Antibody Fv variants against an Actinomycetes glutaredoxin

Target, glutaredoxin from Actinomycetes: MDHQVLLLTRAGCGLCATAAATLDALAAELGMRWESVDVDIAAEGGQPALRAEYGDRLPVVLLDGVEHSYWEVDEAQLRKDLS

Starting Fv, numbered sequentially along each chain: VH: EVQLVESGGGLVQPGGSLRLSCAASGFTISSATMNWVRQAPGKGLEWVGEIRSKEQGGTTHYAESVKGRFTISRDDSKNSLYLQMNSLKTEDTAVYYCARTEPGVDRRHRLYITLDPWGQGTTVTVSS VL: DIVMTQTPLSLSVTPGQPASISCKSSQSLSRSKGLPSLNWVLQKPGQSPQRLIYEYSNLESGVPDRFSGSGSGTDFTLKISRVEAEDVGVYYCMQTSSYPTFGQGTKLEIK

In silico complex, binder last:
């Protein structure tokens, strides 16, 4: 039942802000933890792989390192997978 | 150069209040979860609480020992983090540090979290 | 809360000799098949804490390779292959798999 939820983002991304708000509401409801990573900042810090793999479809939700959705949070499926 | 500098420490009586500040330079706090950690004289480190970025909902979480008495806030336009401490007790006497949550991923894209950088600290003494 | 237990709490070492510090967590830190978010923080005398090791085995930039971290699950170890005078201070393990908690600290002194 312990899962890692990661939101991949970019600065100035409106869909990223919407996805973050959805995850924040889910976290409050379900008691889950989640985190975000800006792919451009990560790349400049020596970790370019996330931008290379996901940068064309941000935001991306990773569940335990596996792509779960892009552009939006698949809330129904995420609730199912976190239970 | 990435730095965190705390200020606002001092001597205060039990039951009093004090507000600490943490100014960041070399990076913007707007995208980061920020933390307060304290160290009582001669003792180890104790996490006090966090405030998440506005993008992450701006929510706060506190250690049980300070919940209801301490409030963390941020002012992203001033690149600053704050700790409002009310109903202070002698056991709140400590050096207070701010620290940034730094997320990262491993080669399988799994999240890890750490704290870096740490500030220089500011001393709070709660004494009659 | 995840309780972190360090042993020993104090360590006195002759320069050039190895040192080893154990850190045990009350719950597994290897959650969701991820790597443990176990960190080592060093506080040198009169200084603020500084990150030494993150994700249990990754050395912070500038940390000598005589330092190493290892472990899994609930058991983690910091090793110094050859202690030098600049290594004195208090070493804390810190877990960040949940809201942060710290071990009690291990004071390293030169004999």
């Amino acid at each position: 039942m312990d899962h890692q939820v990661l939101l991949l983002t970019r600065a100035g991304c409106g869909l990223c802000a919407t996805a973050a708000a959805t995850l924040d509401a889910l976290a409050a409801e379900l008691g889950m933890r989640w985190e975000s990573v800006d792919v451009d900042i990560a790349a400049e810090g020596g970790q370019p792989a996330l931008r290379a793999e996901y940068g064309d479809r941000l935001p991306v939700v990773l569940l335990d390192g596996v792509e779960h959705s892009y552009w939006e949070v698949d809330e129904a499926q995420l609730r199912k997978d976190l239970s | 150069e990435v730095q965190l500098v705390e200020s606002g420490g001092g001597l205060v009586q039990p039951g009093g209040s004090l507000r600490l500040s943490c100014a960041a330079s070399g990076f913007t706090i707007s995208s980061a979860t920020m933390n307060w950690v304290r160290q009582a004289p001669g003792k180890g480190l104790e996490w006090v609480g966090e405030i998440r970025s506005k993008e992450q909902g701006g929510t706060t979480h506190y250690a049980e020992s300070v919940k209801g008495r301490f409030t963390i806030s941020r002012d992203d336009s001033k690149n600053s983090l704050y700790l409002q401490m009310n109903s202070l007790k002698t056991e709140d006497t400590a050096v207070y540090y701010c620290a940034r949550t730094e997320p990262g991923v491993d080669r399988r894209h799994r999240l890890y979290i750490t704290l870096d950088p740490w500030g220089q600290g500011t001393t709070v003494t709660v004494s009659s | 809360d995840i309780v972190m237990t360090q042993t020993p709490l104090s360590l006195s070492v002759t320069p050039g000799q190895p040192a080893s510090i154990s850190c045990k967590s009350s719950q597994s830190l290897s959650r969701s098949k991820g790597l443990p978010s176990l960190n080592w923080v060093l506080q040198k005398p009169g200084q603020s804490p500084q990150r030494l090791i993150y994700e249990y085995s990754n050395l912070e930039s500038g940390v000598p390779d005589r330092f190493s971290g290892s472990g899994s699950g609930t058991d983690f170890t910091l090793k110094i292959s050859r202690v030098e005078a600049e290594d004195v201070g208090v070493y804390y393990c810190m877990q960040t798999s949940s809201y942060p908690t710290f071990g009690q600290g291990t004071k390293l002194e030169i004999k």

All structures and effects described here come from a prediction model, and real binding may differ.

Variant 1. VH E55I/H109N raises predicted affinity and becomes the current lead. In CDR-H2, Glu55 only grazes the target, whereas Ile55 packs against target Thr9, Cys16 and Ala20, a largely nonpolar patch that probably suits it better than a carboxylate. In CDR-H3, Asn109 gives up the contacts of His109 with target Leu50 and Tyr54. The new packing may explain the gain, but neither mutation is tested alone.

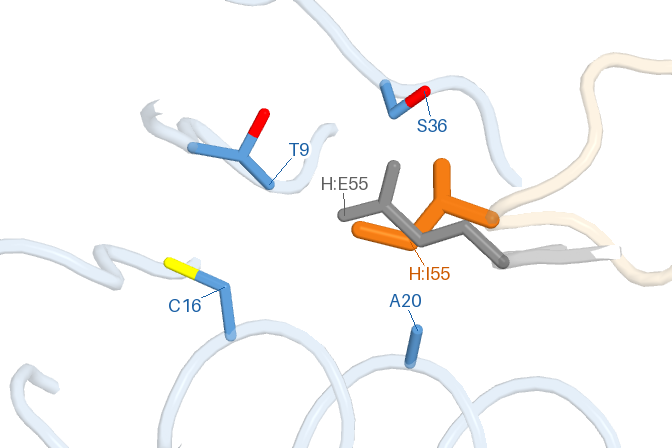
VH E55I beside target Thr9, Cys16, Ala20 and Ser36, with the old side chain gray, the new one orange and target residues blue. Here and below, any dashes link polar atoms that lie close in one sampled model; the description keeps to bonds found in a majority of the models.

Variant 2. With VH I113V and VL R31K, predicted affinity stays about level, so the lead stands. The shorter Val113 in CDR-H3 keeps target Glu35 but no longer reaches Gln4. Lys31 in CDR-L1 keeps target Asp2 and adds Gln4, so these conservative changes may offset each other.

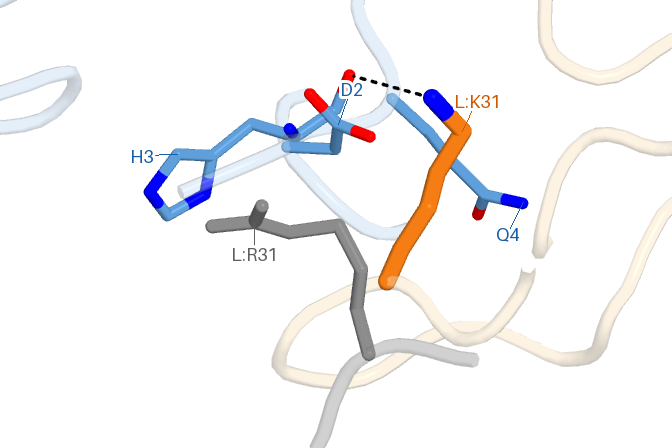
VL R31K near target Asp2, His3 and Gln4, with the old binder laid onto the new pose.

Variant 3. VH S31R comes out behind in the prediction. Ser31 in CDR-H1 hardly meets the target, while arginine packs against target Ala11, Asp38 and Ile41 and forms a salt bridge with Asp38. However, VH Gln56, VH Pro103 and VL Arg31 each lose a contact, which may outweigh the new charge pair.

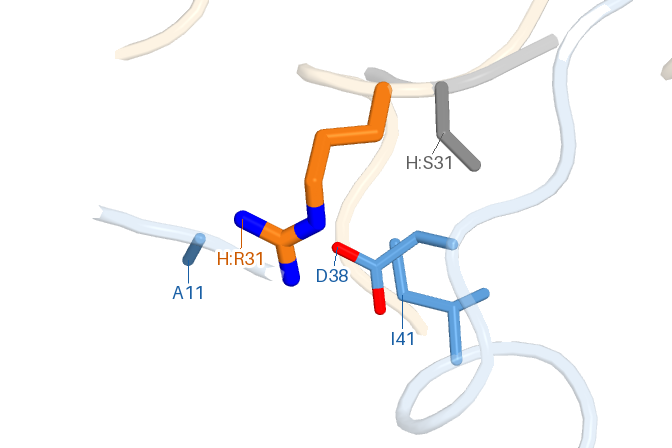
VH S31R with target Ala11, Asp38 and Ile41.

Variant 4. VH R52W/Q56Y makes the modelled interaction much weaker. In the lead, both CDR-H2 residues hydrogen-bond to the backbone of target Trp34 and make polar contacts with Glu35. Two bulky aromatics may disrupt that network, but the variant cannot be placed reliably, so its contacts are unknown.

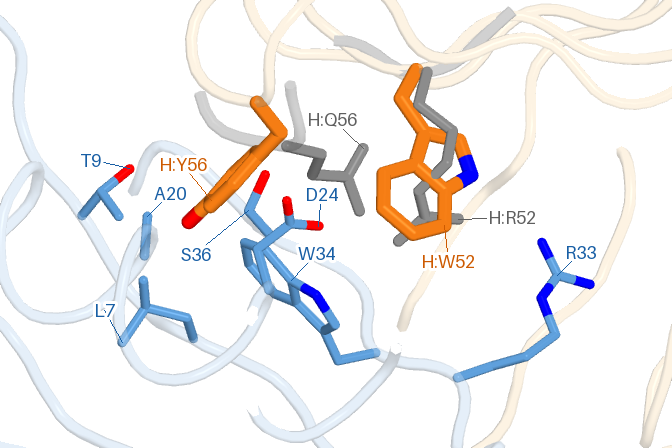
VH R52W/Q56Y laid onto the earlier pose, with target Leu7, Thr9, Ala20, Asp24, Arg33, Trp34 and Ser36.

Variant 5. With VH I55F/L111V, predicted affinity falls. Phe55 covers the same patch as isoleucine and extends to target Leu7, Ala17 and Ser36. Val111 in CDR-H3 keeps target Gln4 and Leu6 and trades Gly65 for Asp64. The contacts do not explain the loss; the ring may crowd its site, or the shorter valine may pack less well.

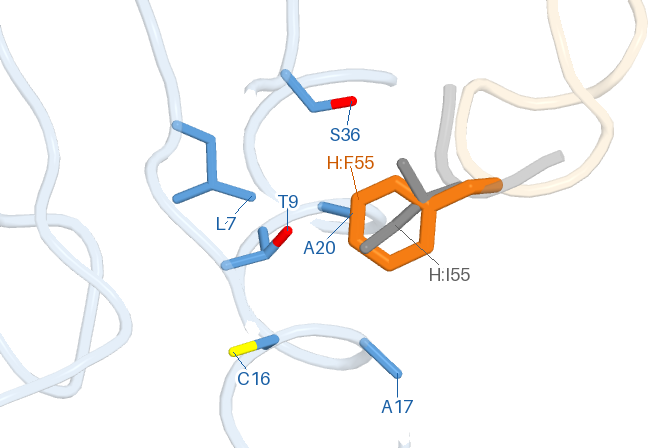
VH I55F among target Leu7, Thr9, Cys16, Ala17, Ala20 and Ser36.

Variant 6. Pairing VH R52F with VL R31N weakens the modelled interaction. Phenylalanine cannot supply the arginine's salt bridge to target Glu35 or its hydrogen bond to the Trp34 backbone, and VH Glu50 now lies near the like-charged target Glu35. VL Asn31 touches target Asp64 instead of Asp2. The lost polar bonds are a plausible cause, though either mutation could contribute.

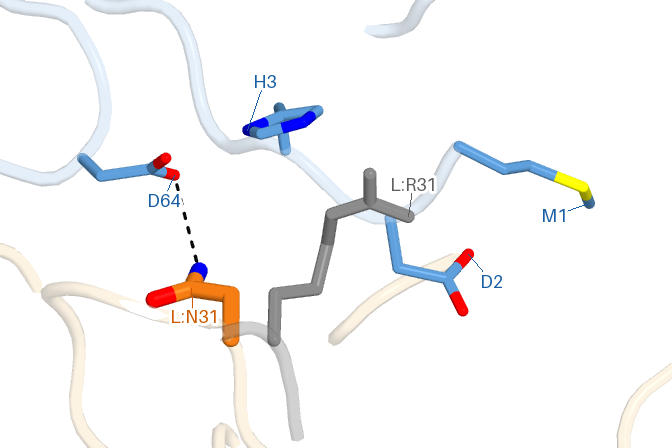
VL R31N with target Met1, Asp2, His3 and Asp64.

Variant 7. VH E102Y leaves predicted affinity essentially unchanged and is not kept. Tyrosine preserves this CDR-H3 position's hydrogen bond to target Gln47 and adds packing against it. Elsewhere VH Ile55 loses target Thr9, which may cancel any benefit.

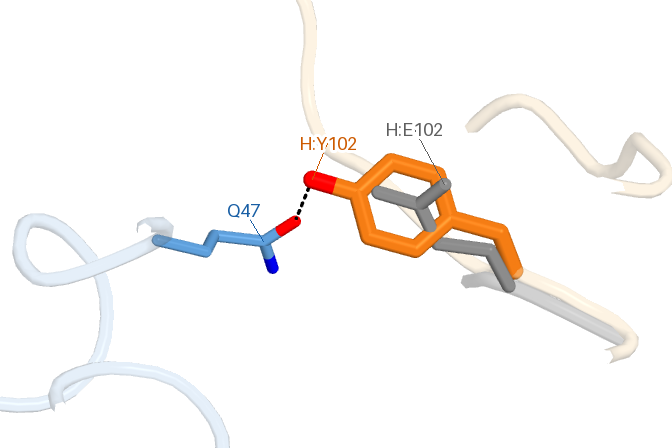
VH E102Y beside target Gln47.

Variant 8. VH Q56I comes out about even in the prediction, and the lead is unchanged. Isoleucine exchanges the glutamine's hydrogen bonds for packing against target Ala20, Trp34 and Ser36. The pose shifts, and VH Arg52 moves its salt bridge from target Glu35 to Asp24, away from the positive Arg33. Gains and losses appear to balance.

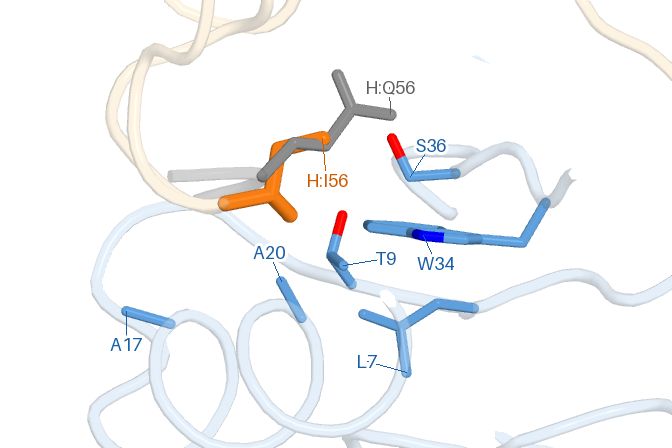
VH Q56I with target Leu7, Thr9, Ala17, Ala20, Trp34 and Ser36, the old binder laid onto the new pose.

Variant 9. With VH Q56V, the modelled interaction gets stronger, and this becomes the current lead. Valine rests against target Ala20 and Trp34, and the pose again shifts so that VH Arg52 pairs with target Asp24 and leaves Arg33. Isoleucine produces that switch too, so the switch alone cannot explain the gain. The smaller valine may simply fit more comfortably.

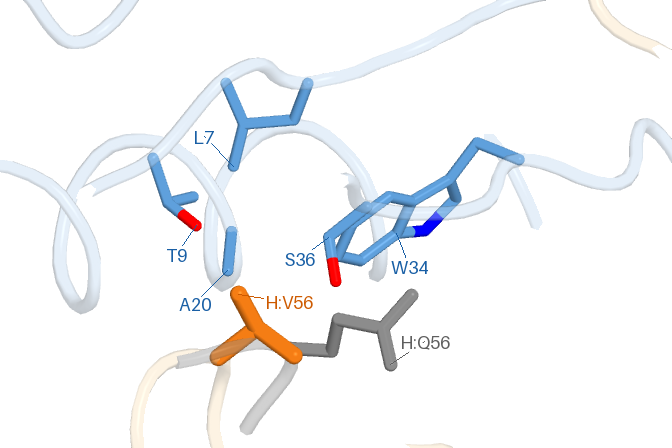
VH Q56V with target Leu7, Thr9, Ala20, Trp34 and Ser36, the old binder laid onto the new pose.

Variant 10. VL S32G/Y99A lowers predicted affinity. Gly32 in CDR-L1 gains a backbone hydrogen bond with target Asp2, which serine only brushes. In CDR-L3, Ala99 loses the tyrosine's packing against target Arg33, and VL Arg31 now sits near that positive charge. Removing the ring may cost more than the new bond returns.

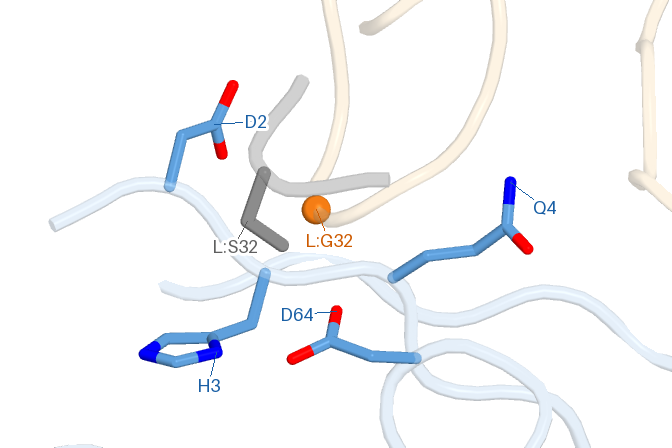
VL S32G near target Asp2, His3, Gln4 and Asp64, with the old binder laid onto the new pose.

Variant 11. VH G57S finishes behind the current lead in the prediction. Neither residue holds a contact with the target, yet the pose shifts and VH Asn109 loses its packing against target Gly65. The effect looks indirect: glycine may allow a CDR-H2 conformation that serine disfavors.

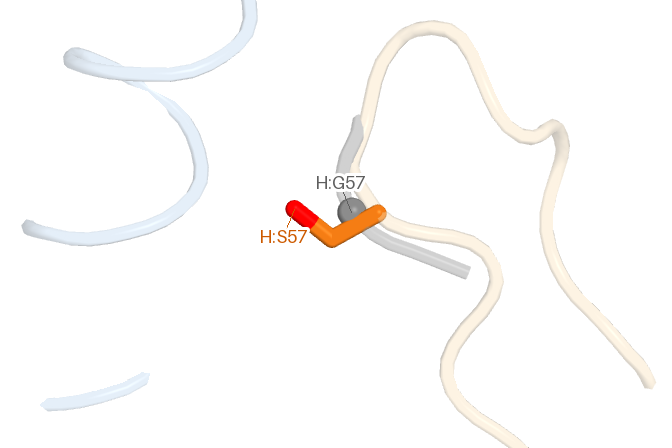
VH G57S, with no target residue close enough to draw.

Variant 12. With VH P103Q, predicted affinity rises, and the variant takes over as the current lead. Proline in CDR-H3 lies against target Glu35 and Val37, whereas glutamine hydrogen-bonds to the backbone of Ser36, plausibly anchoring the loop to that strand. VH Ser31 and Asn109 also gain hydrogen bonds to target Asp38 and Gln4, respectively, though VH Thr33 loses one to target Glu35.

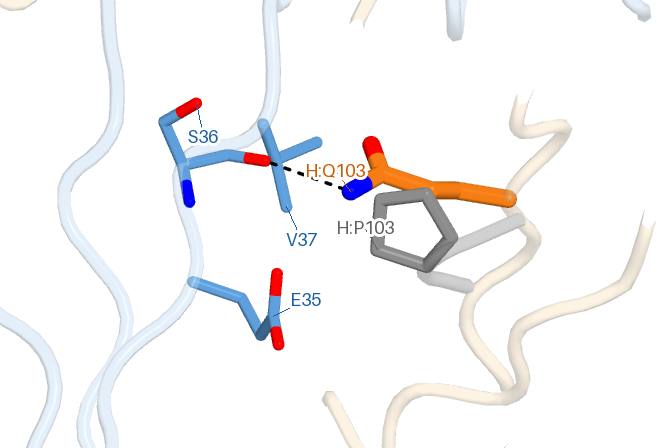
VH P103Q alongside target Glu35, Ser36 and Val37.

Variant 13. VL S97K comes out far behind in the prediction. Ser97 in CDR-L3 only skims target Arg33, while lysine forms a salt bridge with target Asp2. Meanwhile VL Arg31 loses its backbone bond with that aspartate to VL Ser32, and VH Asn109 loses target Gln4 and Leu62. The new pair may unsettle a better arrangement around the target's N-terminus.

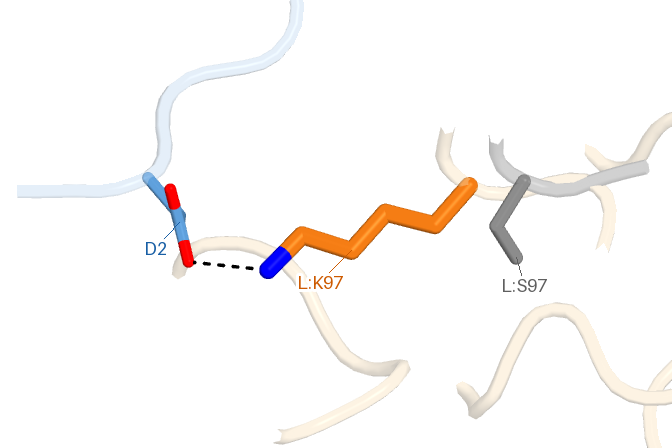
VL S97K beside target Asp2.

Variant 14. When VH R52I is combined with VL S98V, predicted affinity falls sharply. Isoleucine cannot reproduce the arginine's bonds to target Asp24 and the Trp34 backbone, while VL Ser98 has only a glancing contact with target Arg33 to lose. This points tentatively to VH position 52, but the variant's pose is too uncertain to interpret.

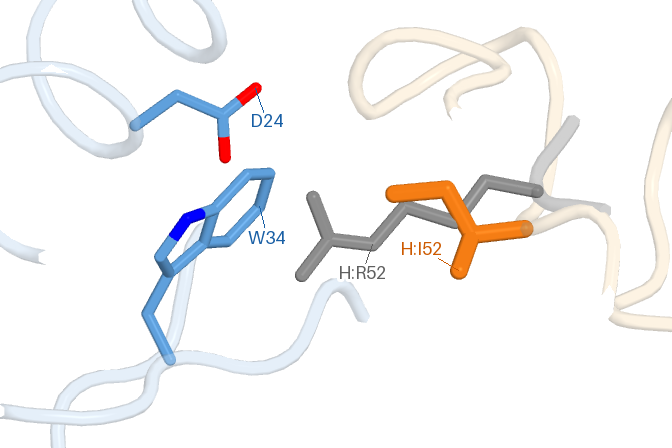
VH R52I laid onto the earlier pose, with target Asp24 and Trp34.

Variant 15. VH R52K/V56Q leaves the modelled interaction far weaker. The pose shifts, and Lys52 pairs with target Glu35 instead of holding Asp24 and Trp34. Gln56 bonds to the target Trp34 backbone but gives up the valine's contact with Ala20. Keeping the positive charge seems insufficient, at least with glutamine restored.

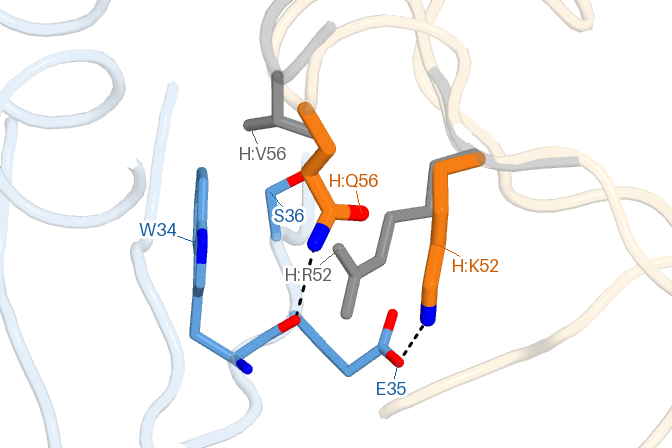
VH R52K/V56Q with target Trp34, Glu35 and Ser36, the old binder laid onto the new pose.

Variant 16. VH R110L brings a steep fall in predicted affinity. Arg110 in CDR-H3 scarcely reaches target Gln4, while leucine settles against target Asp64. Neighboring VH Asn109 loses its hydrogen bonds to target Gln4 and Gly65. The arginine may support the loop's shape, and a nonpolar group probably suits the acidic surface poorly.

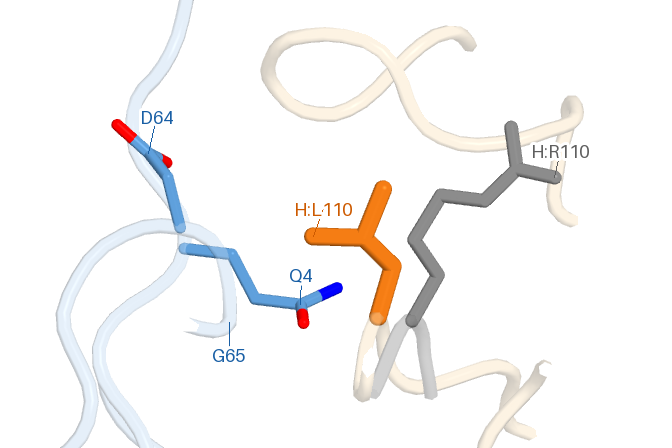
VH R110L with target Gln4, Asp64 and Gly65.

The best design is variant 12, which carries VH E55I/Q56V/P103Q/H109N with VL unchanged and comes out far ahead of the start in the prediction.

Final sequence: VH: EVQLVESGGGLVQPGGSLRLSCAASGFTISSATMNWVRQAPGKGLEWVGEIRSKIVGGTTHYAESVKGRFTISRDDSKNSLYLQMNSLKTEDTAVYYCARTEQGVDRRNRLYITLDPWGQGTTVTVSS VL: DIVMTQTPLSLSVTPGQPASISCKSSQSLSRSKGLPSLNWVLQKPGQSPQRLIYEYSNLESGVPDRFSGSGSGTDFTLKISRVEAEDVGVYYCMQTSSYPTFGQGTKLEIK

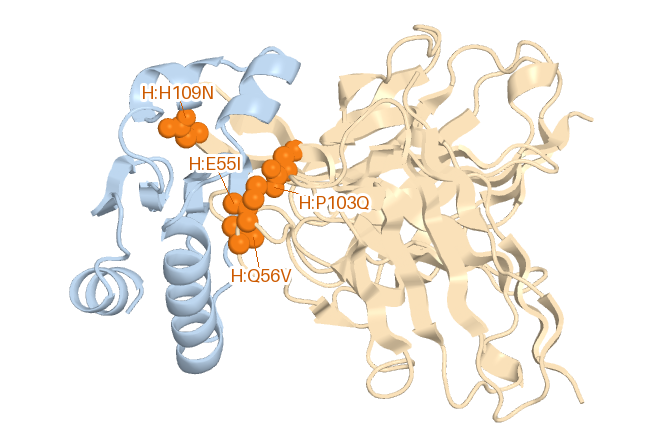
The final complex, with the target pale blue, the binder pale orange and side chains that differ from the start as orange spheres.

Against this target, the predictions favor compact nonpolar residues in CDR-H2: VH Ile55 against target Ala11 and Cys16, and VH Val56 against target Ala20. Beside them, they favor VH Arg52 bridging target Asp24 and Trp34. Every variant replacing it does worse, although each carries a second mutation.

In CDR-H3, they favor amides that bond to the target's backbone, with VH Gln103 at target Ser36 and VH Asn109 at target Gly65. Aliphatic VH Val105, Leu111 and Ile113 supply packing across target Leu50, Leu6 and Glu35. VL contributes positive Arg31 and Lys33, paired with target Asp2 and Asp64, and the ring of VL Tyr99 against target Arg33.

The predictions disfavor adding long positive side chains at VH 31 or VL 97, even though both form salt bridges. They also disfavor serine in place of VH Gly57 and leucine in place of VH Arg110, where the original residues make little direct contact but may hold the binding loops in place.